Antibody Fv design against a GntR family regulator

The target is a GntR family transcriptional regulator from Anaerofustis: MGWEFKSDRPIYLQLASYIERDILKGKYKAADKLASVREFASIANVNPNTVQKAFSELEKNNIVFSSRTSGRFVTEDENVIKERRKLLAREYVDDFLLKMREIGFNDEDIISVIKEAVGGKKDE

The starting Fv, with heavy (HC) and light (LC) chains each numbered sequentially: VH: EVQLVQSGAEVKKPGSSVKVSCKASGGSIKDYYLSWVRQAPGQGLEWMGVILVSRGLIDYAQKFQGRVTITADESTSTAYMELSSLRSEDTAVYYCARRKPGGDPRPFDYWGQGTLVTVSS VL: NFMLTQPHSVSESPGKTVTISCTRSSGSIGDSSVQWYQQRPGSAPTTVIYRNDERPSGVPDRFSGSIDSSSNSASLTISGLKTEDEADYYCQSREIPSVPAVFGGGTKLTVL

Nothing here is measured in a lab; all structures and effects are computed predictions.

Variant 1. HC R55S replaces an arginine that rests on target Ala31 and forms a salt bridge with Asp32. LC P97L replaces a proline that contacts target Asn62 and Phe65 and hydrogen-bonds to Thr75 through its backbone. Here's what the pair does to this binder: it sharply lowers predicted affinity. No reliable pose emerges, so lost charge and added bulk are only possible causes.

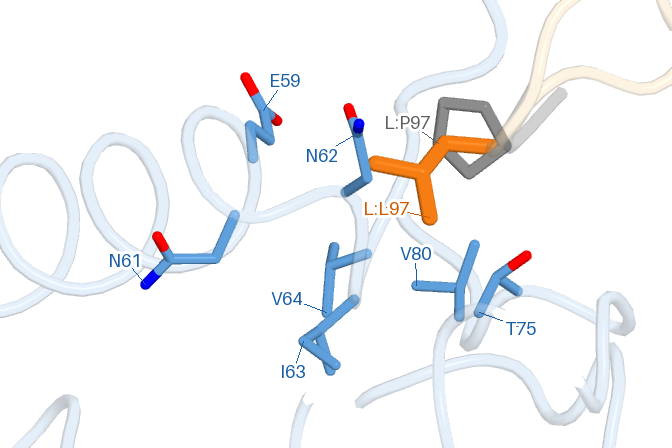
LC P97L overlaid on the earlier pose near target Asn62 and Thr75, with the old side chain gray, the new one orange and target residues blue. Throughout, dashed lines are the polar contacts of just the one model drawn; some don't hold up in repeat predictions, and the text doesn't count them.

Variant 2. HC G56I and HC G102I replace glycines that graze the target, the first at Ser70 and Phe73, the second at Glu76. The verdict is greatly reduced predicted binding. The Fv cannot be placed with confidence. Branched side chains may crowd or strain either loop.

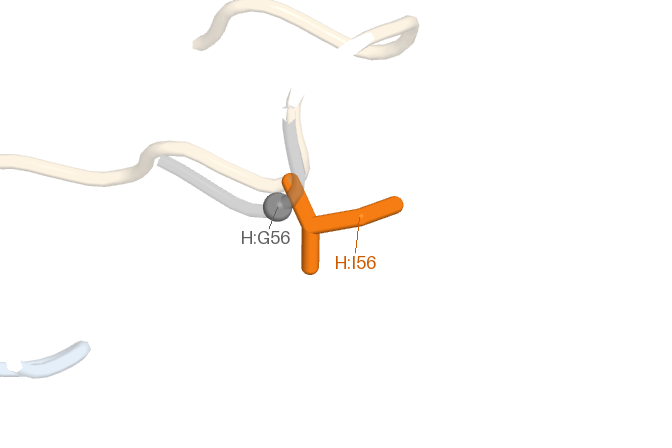
HC G56I overlaid on the earlier pose, with no target residue near enough to draw.

Variant 3. HC I58H changes a residue that lies against target Thr69 and makes backbone hydrogen bonds to Ser67 and Ser70. HC D104I changes one that skims target Glu78. Modelled outcome: the pair strongly destabilizes the complex. With no dependable pose, the contacts offer no explanation.

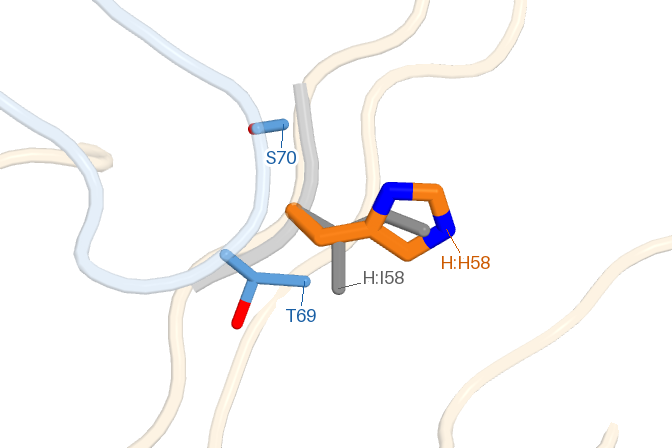
HC I58H overlaid on the earlier pose beside target Thr69 and Ser70.

Variant 4. HC R55K exchanges the arginine at target Ala31 and Asp32 for another cation. This substitution greatly raises predicted affinity, and the variant becomes the current lead. Lysine keeps both the packing and the salt bridge. HC Tyr60 and HC Gln65 gain contacts with target Thr69, and LC Arg94 pairs with target Asp77. The slimmer cation may let the whole Fv seat better.

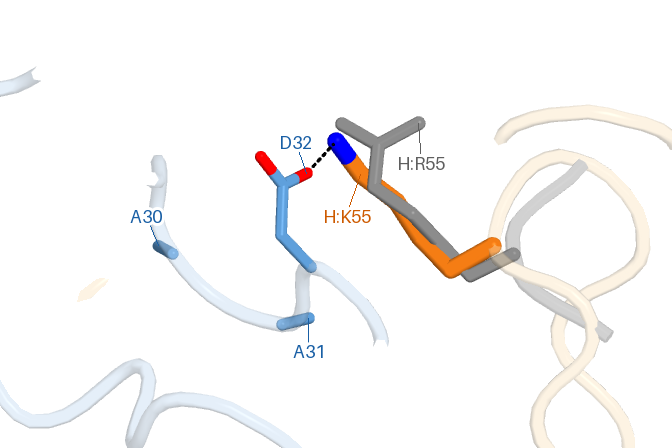
HC R55K with target Ala30, Ala31 and Asp32.

Variant 5. HC Y33H alters a hydrogen-bond partner of target Glu76, and HC L52M a marginal contact with target Ala31. HC K55I replaces the salt-bridge partner of target Asp32, and LC R94K that of target Glu76 and Asp77. The verdict on the set is much weaker predicted binding. No trustworthy pose results. Losing the HC Lys55 charge is a plausible cause, but it is not isolated.

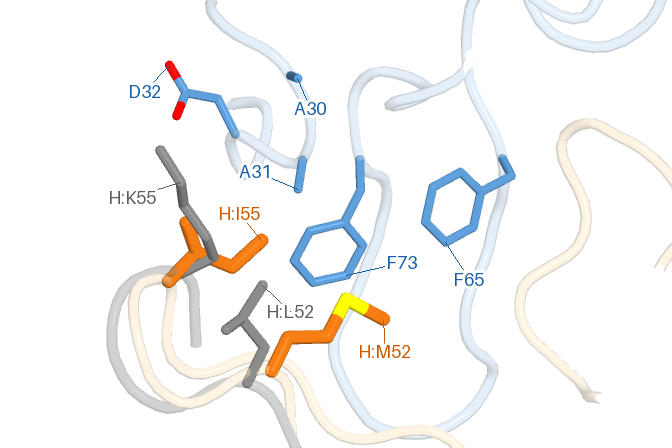
HC K55I and HC L52M overlaid on the earlier pose near target Ala31, Asp32 and Phe73.

Variant 6. HC I58L changes the residue along target Ser67, Thr69 and Ser70, while LC P97G removes a ring resting on target Asn62 and Thr75. Predicted outcome: the pair stabilizes the complex, and both join the current lead. Leucine keeps the old contacts, and glycine keeps the backbone hydrogen bond to target Thr75. HC Gly103 moves its backbone bond from target Glu76 to Glu78, HC Asp59 bonds to target Ser67, and LC Pro100 meets target Phe65, although LC Arg94 loses its salt bridges. The loops may settle more comfortably, through either substitution or both.

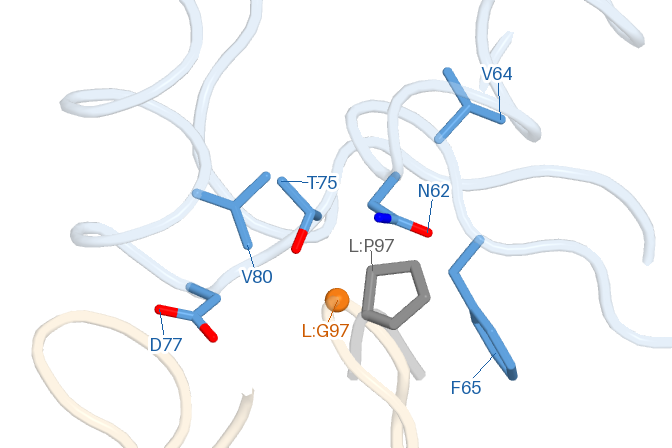
LC P97G with target Asn62, Phe65 and Thr75.

Variant 7. HC G103N adds a side chain to the glycine paired with the backbone of target Glu78, and LC V99L lengthens the valine on target Phe65. Together they lower expected affinity substantially. Asparagine contacts and hydrogen-bonds to target Glu78, but the backbone pairing is gone. Leucine stays on target Phe65, while LC Gly97 switches its bond from target Thr75 to Asp77. Either loop may be displaced.

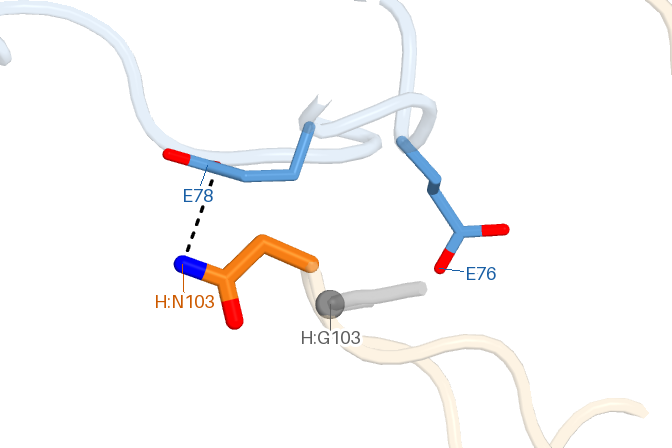
HC G103N with target Glu76 and Glu78.

Variant 8. HC G103F puts an aromatic ring on the same glycine opposite target Glu78. The verdict is reduced predicted binding. Phenylalanine spreads over target Lys29, Ala30, Glu76, Glu78 and Ile81, but the backbone pairing disappears, as do the HC Asp59 bond to target Ser67 and the LC Pro100 contact with target Phe65. Covering a largely charged patch seems a poor trade for these.

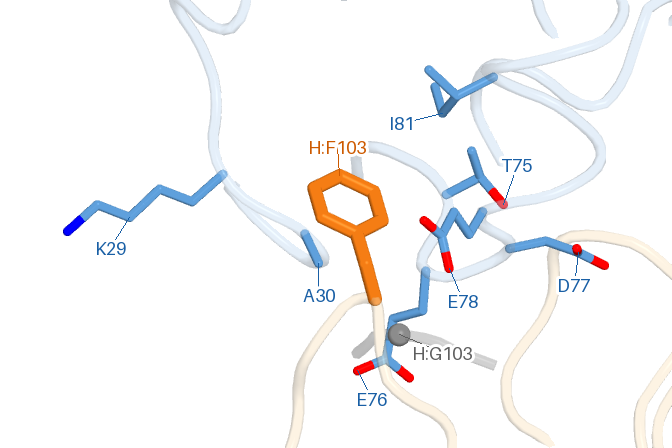
HC G103F with target Lys29, Ala30, Glu76, Glu78 and Ile81.

Variant 9. LC V99L now appears alone, at the valine touching target Phe65. Computed outcome: it severely destabilizes the complex. Leucine still reaches the ring, but LC Ser98 and LC Pro100 come off it, and LC Gly97 loses its bond to target Thr75. The longer side chain probably pushes the loop away, which could suffice to explain variant 7.

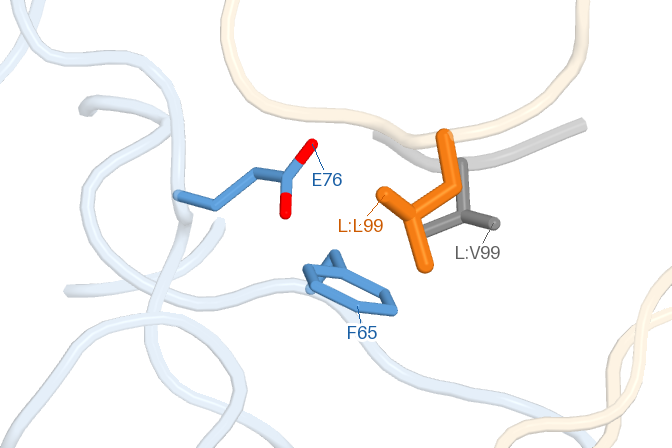
LC V99L with target Phe65 and Glu76.

Variant 10. HC K55N puts a short, neutral amide in place of the lysine at target Ala31 and Asp32. Here's what that does: it lowers predicted affinity steeply. Asparagine bonds to the backbone of target Ala31 and touches Phe73, but the salt bridge is lost, along with the HC Asp59 bond to target Ser67. Neutral contacts apparently cannot replace a cation that reaches target Asp32.

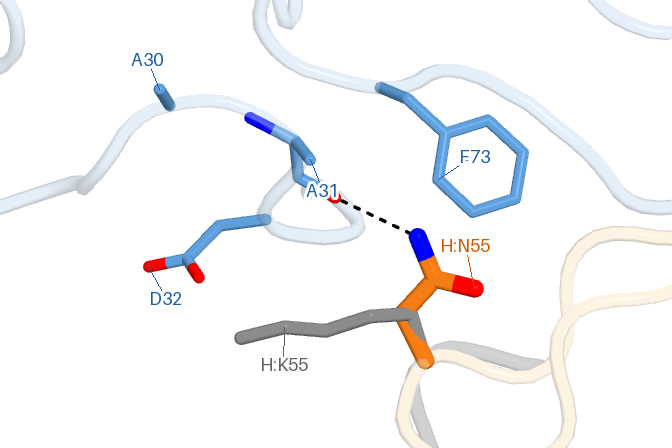
HC K55N with target Ala31, Asp32 and Phe73.

Variant 11. HC G56N alters a glycine brushing target Lys33, Ser70 and Phe73. HC G103A and LC G97S alter the backbone partners of target Glu78 and Thr75, and LC P100I a contact with target Phe65. The verdict on the group is reduced modelled binding. HC Asn56 stays peripheral, HC Ala103 loses the backbone pairing, and LC Ile100 makes no lasting contact. LC Ser97 bonds to target Asn62, Thr75 and Asp77, seemingly without offsetting those losses.

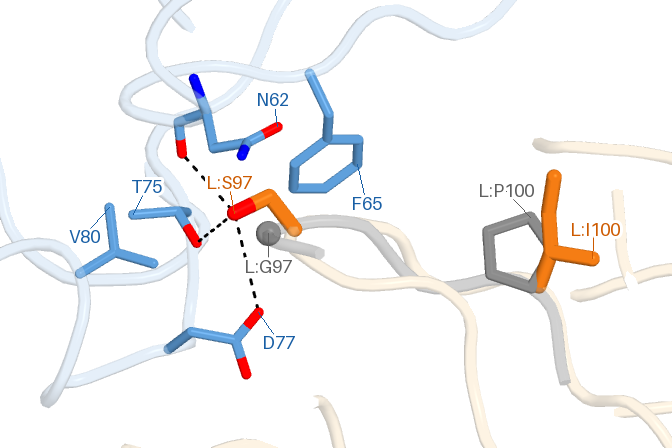
LC G97S and LC P100I with target Asn62, Phe65, Thr75 and Asp77.

Variant 12. HC Y33F removes the hydroxyl from a tyrosine hydrogen-bonded to target Glu76, and LC S98T enlarges a serine on target Phe65. HC D104G removes an acid grazing target Glu78 and Asn79, and LC D31S one grazing target Asp77. Predicted outcome: the set stabilizes the complex and enters the current lead. HC Phe33 still lies against target Glu76, the other new residues make faint contact at most, and LC Pro100 leaves target Phe65. The contacts do not explain the gain, though less repulsion from the target's acidic Glu76 to Glu78 stretch might.

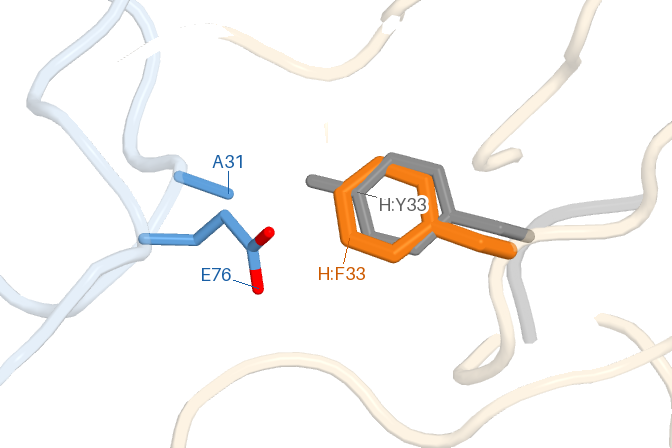
HC Y33F with target Ala31 and Glu76.

Variant 13. HC R99L and HC G102N change residues that hold target Glu76 by a salt bridge and a backbone hydrogen bond, respectively. The pair greatly lowers predicted affinity. Leucine makes no steady contact, asparagine bonds to target Thr75 and Glu76, and the pose shifts. New bonds form elsewhere, but HC Gly103 loses its pairing with target Glu78 and HC Pro105 leaves target Glu76. Removing the countercharge to that glutamate is a likely contributor.

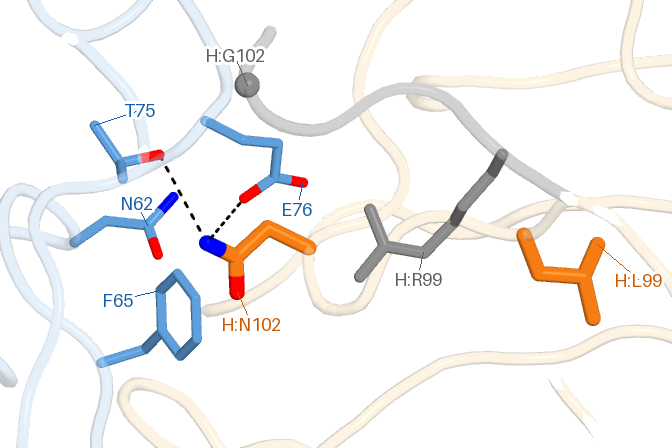
HC G102N and HC R99L near target Thr75 and Glu76, with the old binder overlaid on the new pose.

Variant 14. LC G97S changes the glycine bonded to target Thr75, and LC V99P the valine on target Phe65. The verdict is weaker predicted binding. Serine bonds to target Asn62 and Thr75, and proline stays on Phe65. However, HC Gly103 again loses its backbone pairing and HC Pro105 its packing, suggesting that reshaping this LC loop disturbs the HC grip.

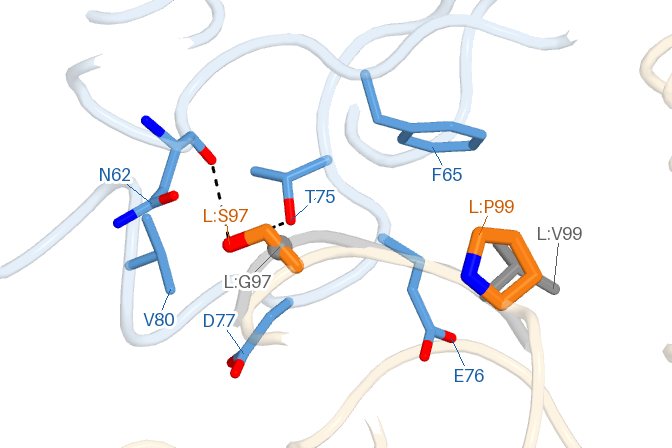
LC G97S and LC V99P with target Asn62, Phe65 and Thr75.

Variant 15. HC L58W enlarges the leucine against target Thr69, and HC G103D puts an acid at the backbone partner of target Glu78. Modelled outcome: the pair destabilizes the complex. Tryptophan keeps the backbone bonds, adds one to target Thr69 and shifts its packing to Ser70. Aspartate retains a backbone bond to target Glu78 but loses the backbone-to-backbone pairing and brings like charges together, a probable cost.

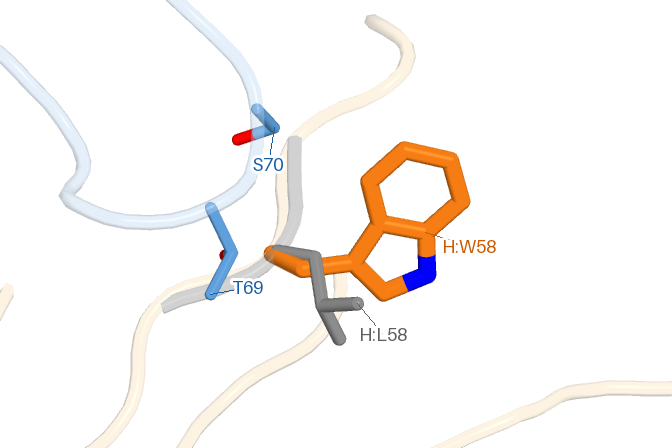
HC L58W with target Thr69 and Ser70.

Variant 16. HC K55Y replaces the lysine paired with target Asp32, and HC P105H the proline on target Glu76. LC I96H changes a contact with target Asn62 and Val80, and LC S33L a residue with no stable target contact. Together they cut expected affinity sharply. The pose is too uncertain to read, though the result fits the other losses of charge at HC position 55.

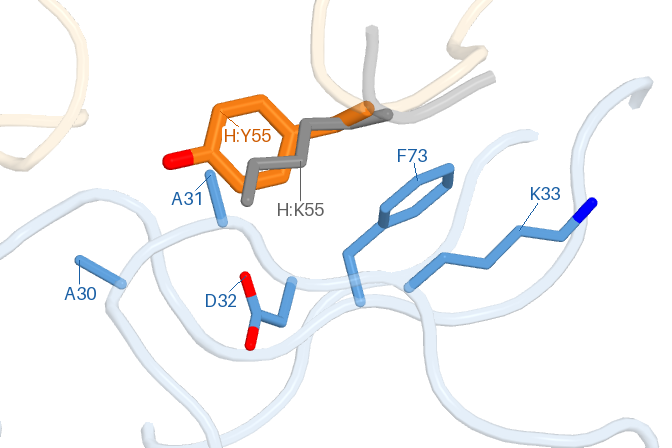
HC K55Y overlaid on the earlier pose near target Ala31, Asp32 and Phe73.

Variant 17. HC G102D replaces a glycine whose backbone bonds to target Glu76, and LC T98E a threonine lightly touching target Phe65 and Glu76. The verdict is greatly reduced predicted binding. Glutamate rests on target Phe65, but aspartate loses the backbone bond, HC Gly103 its pairing and HC Pro105 its packing. The target's acidic stretch probably repels the added charge.

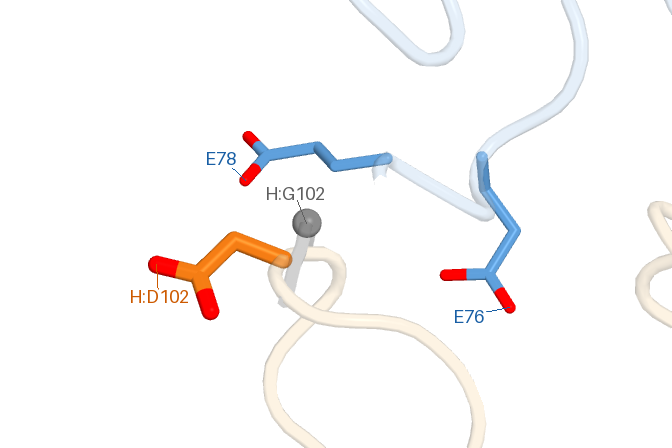
HC G102D with target Glu76 and Glu78.

The best design overall is variant 12, predicted to bind far better than the start. It carries HC Y33F, R55K, I58L and D104G with LC D31S, P97G and S98T: VH: EVQLVQSGAEVKKPGSSVKVSCKASGGSIKDYFLSWVRQAPGQGLEWMGVILVSKGLLDYAQKFQGRVTITADESTSTAYMELSSLRSEDTAVYYCARRKPGGGPRPFDYWGQGTLVTVSS VL: NFMLTQPHSVSESPGKTVTISCTRSSGSIGSSSVQWYQQRPGSAPTTVIYRNDERPSGVPDRFSGSIDSSSNSASLTISGLKTEDEADYYCQSREIGTVPAVFGGGTKLTVL

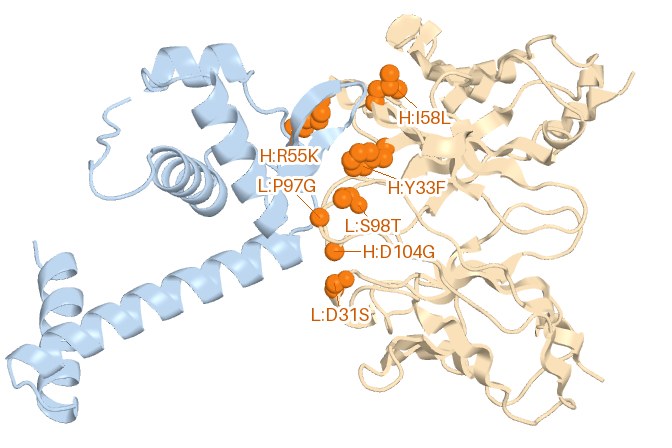
The final complex, with the target pale blue, the binder pale orange and side chains that differ from the start as orange spheres.

The predictions favor cations facing the target's acids. The clearest case is lysine at HC position 55, opposite target Asp32, where it outperforms both arginine and asparagine as a single substitution. HC Arg99 pairs with target Glu76, supported by packing from HC Phe33 and HC Pro105. Glycines are favored at HC positions 102 and 103, where the backbone itself bonds to target Glu76 and Glu78.

Elsewhere the models favor compact, nonpolar side chains: valine at LC position 99 on target Phe65, HC Leu57 on target Phe65 and Phe73, and LC Ile96 on target Asn62 and Val80. HC Leu58 supplies backbone bonds to target Ser67 and Ser70, and LC Gly97 to target Thr75. Of these positions, only LC 99 is tested alone, and HC 57 is never varied.

The predictions argue against removing the cations at HC positions 55 and 99, adding acids near target Glu76 to Glu78, and enlarging the residues at LC position 99 or HC position 103. Extra side-chain contacts tend not to help when they cost the loops their existing backbone hydrogen bonds.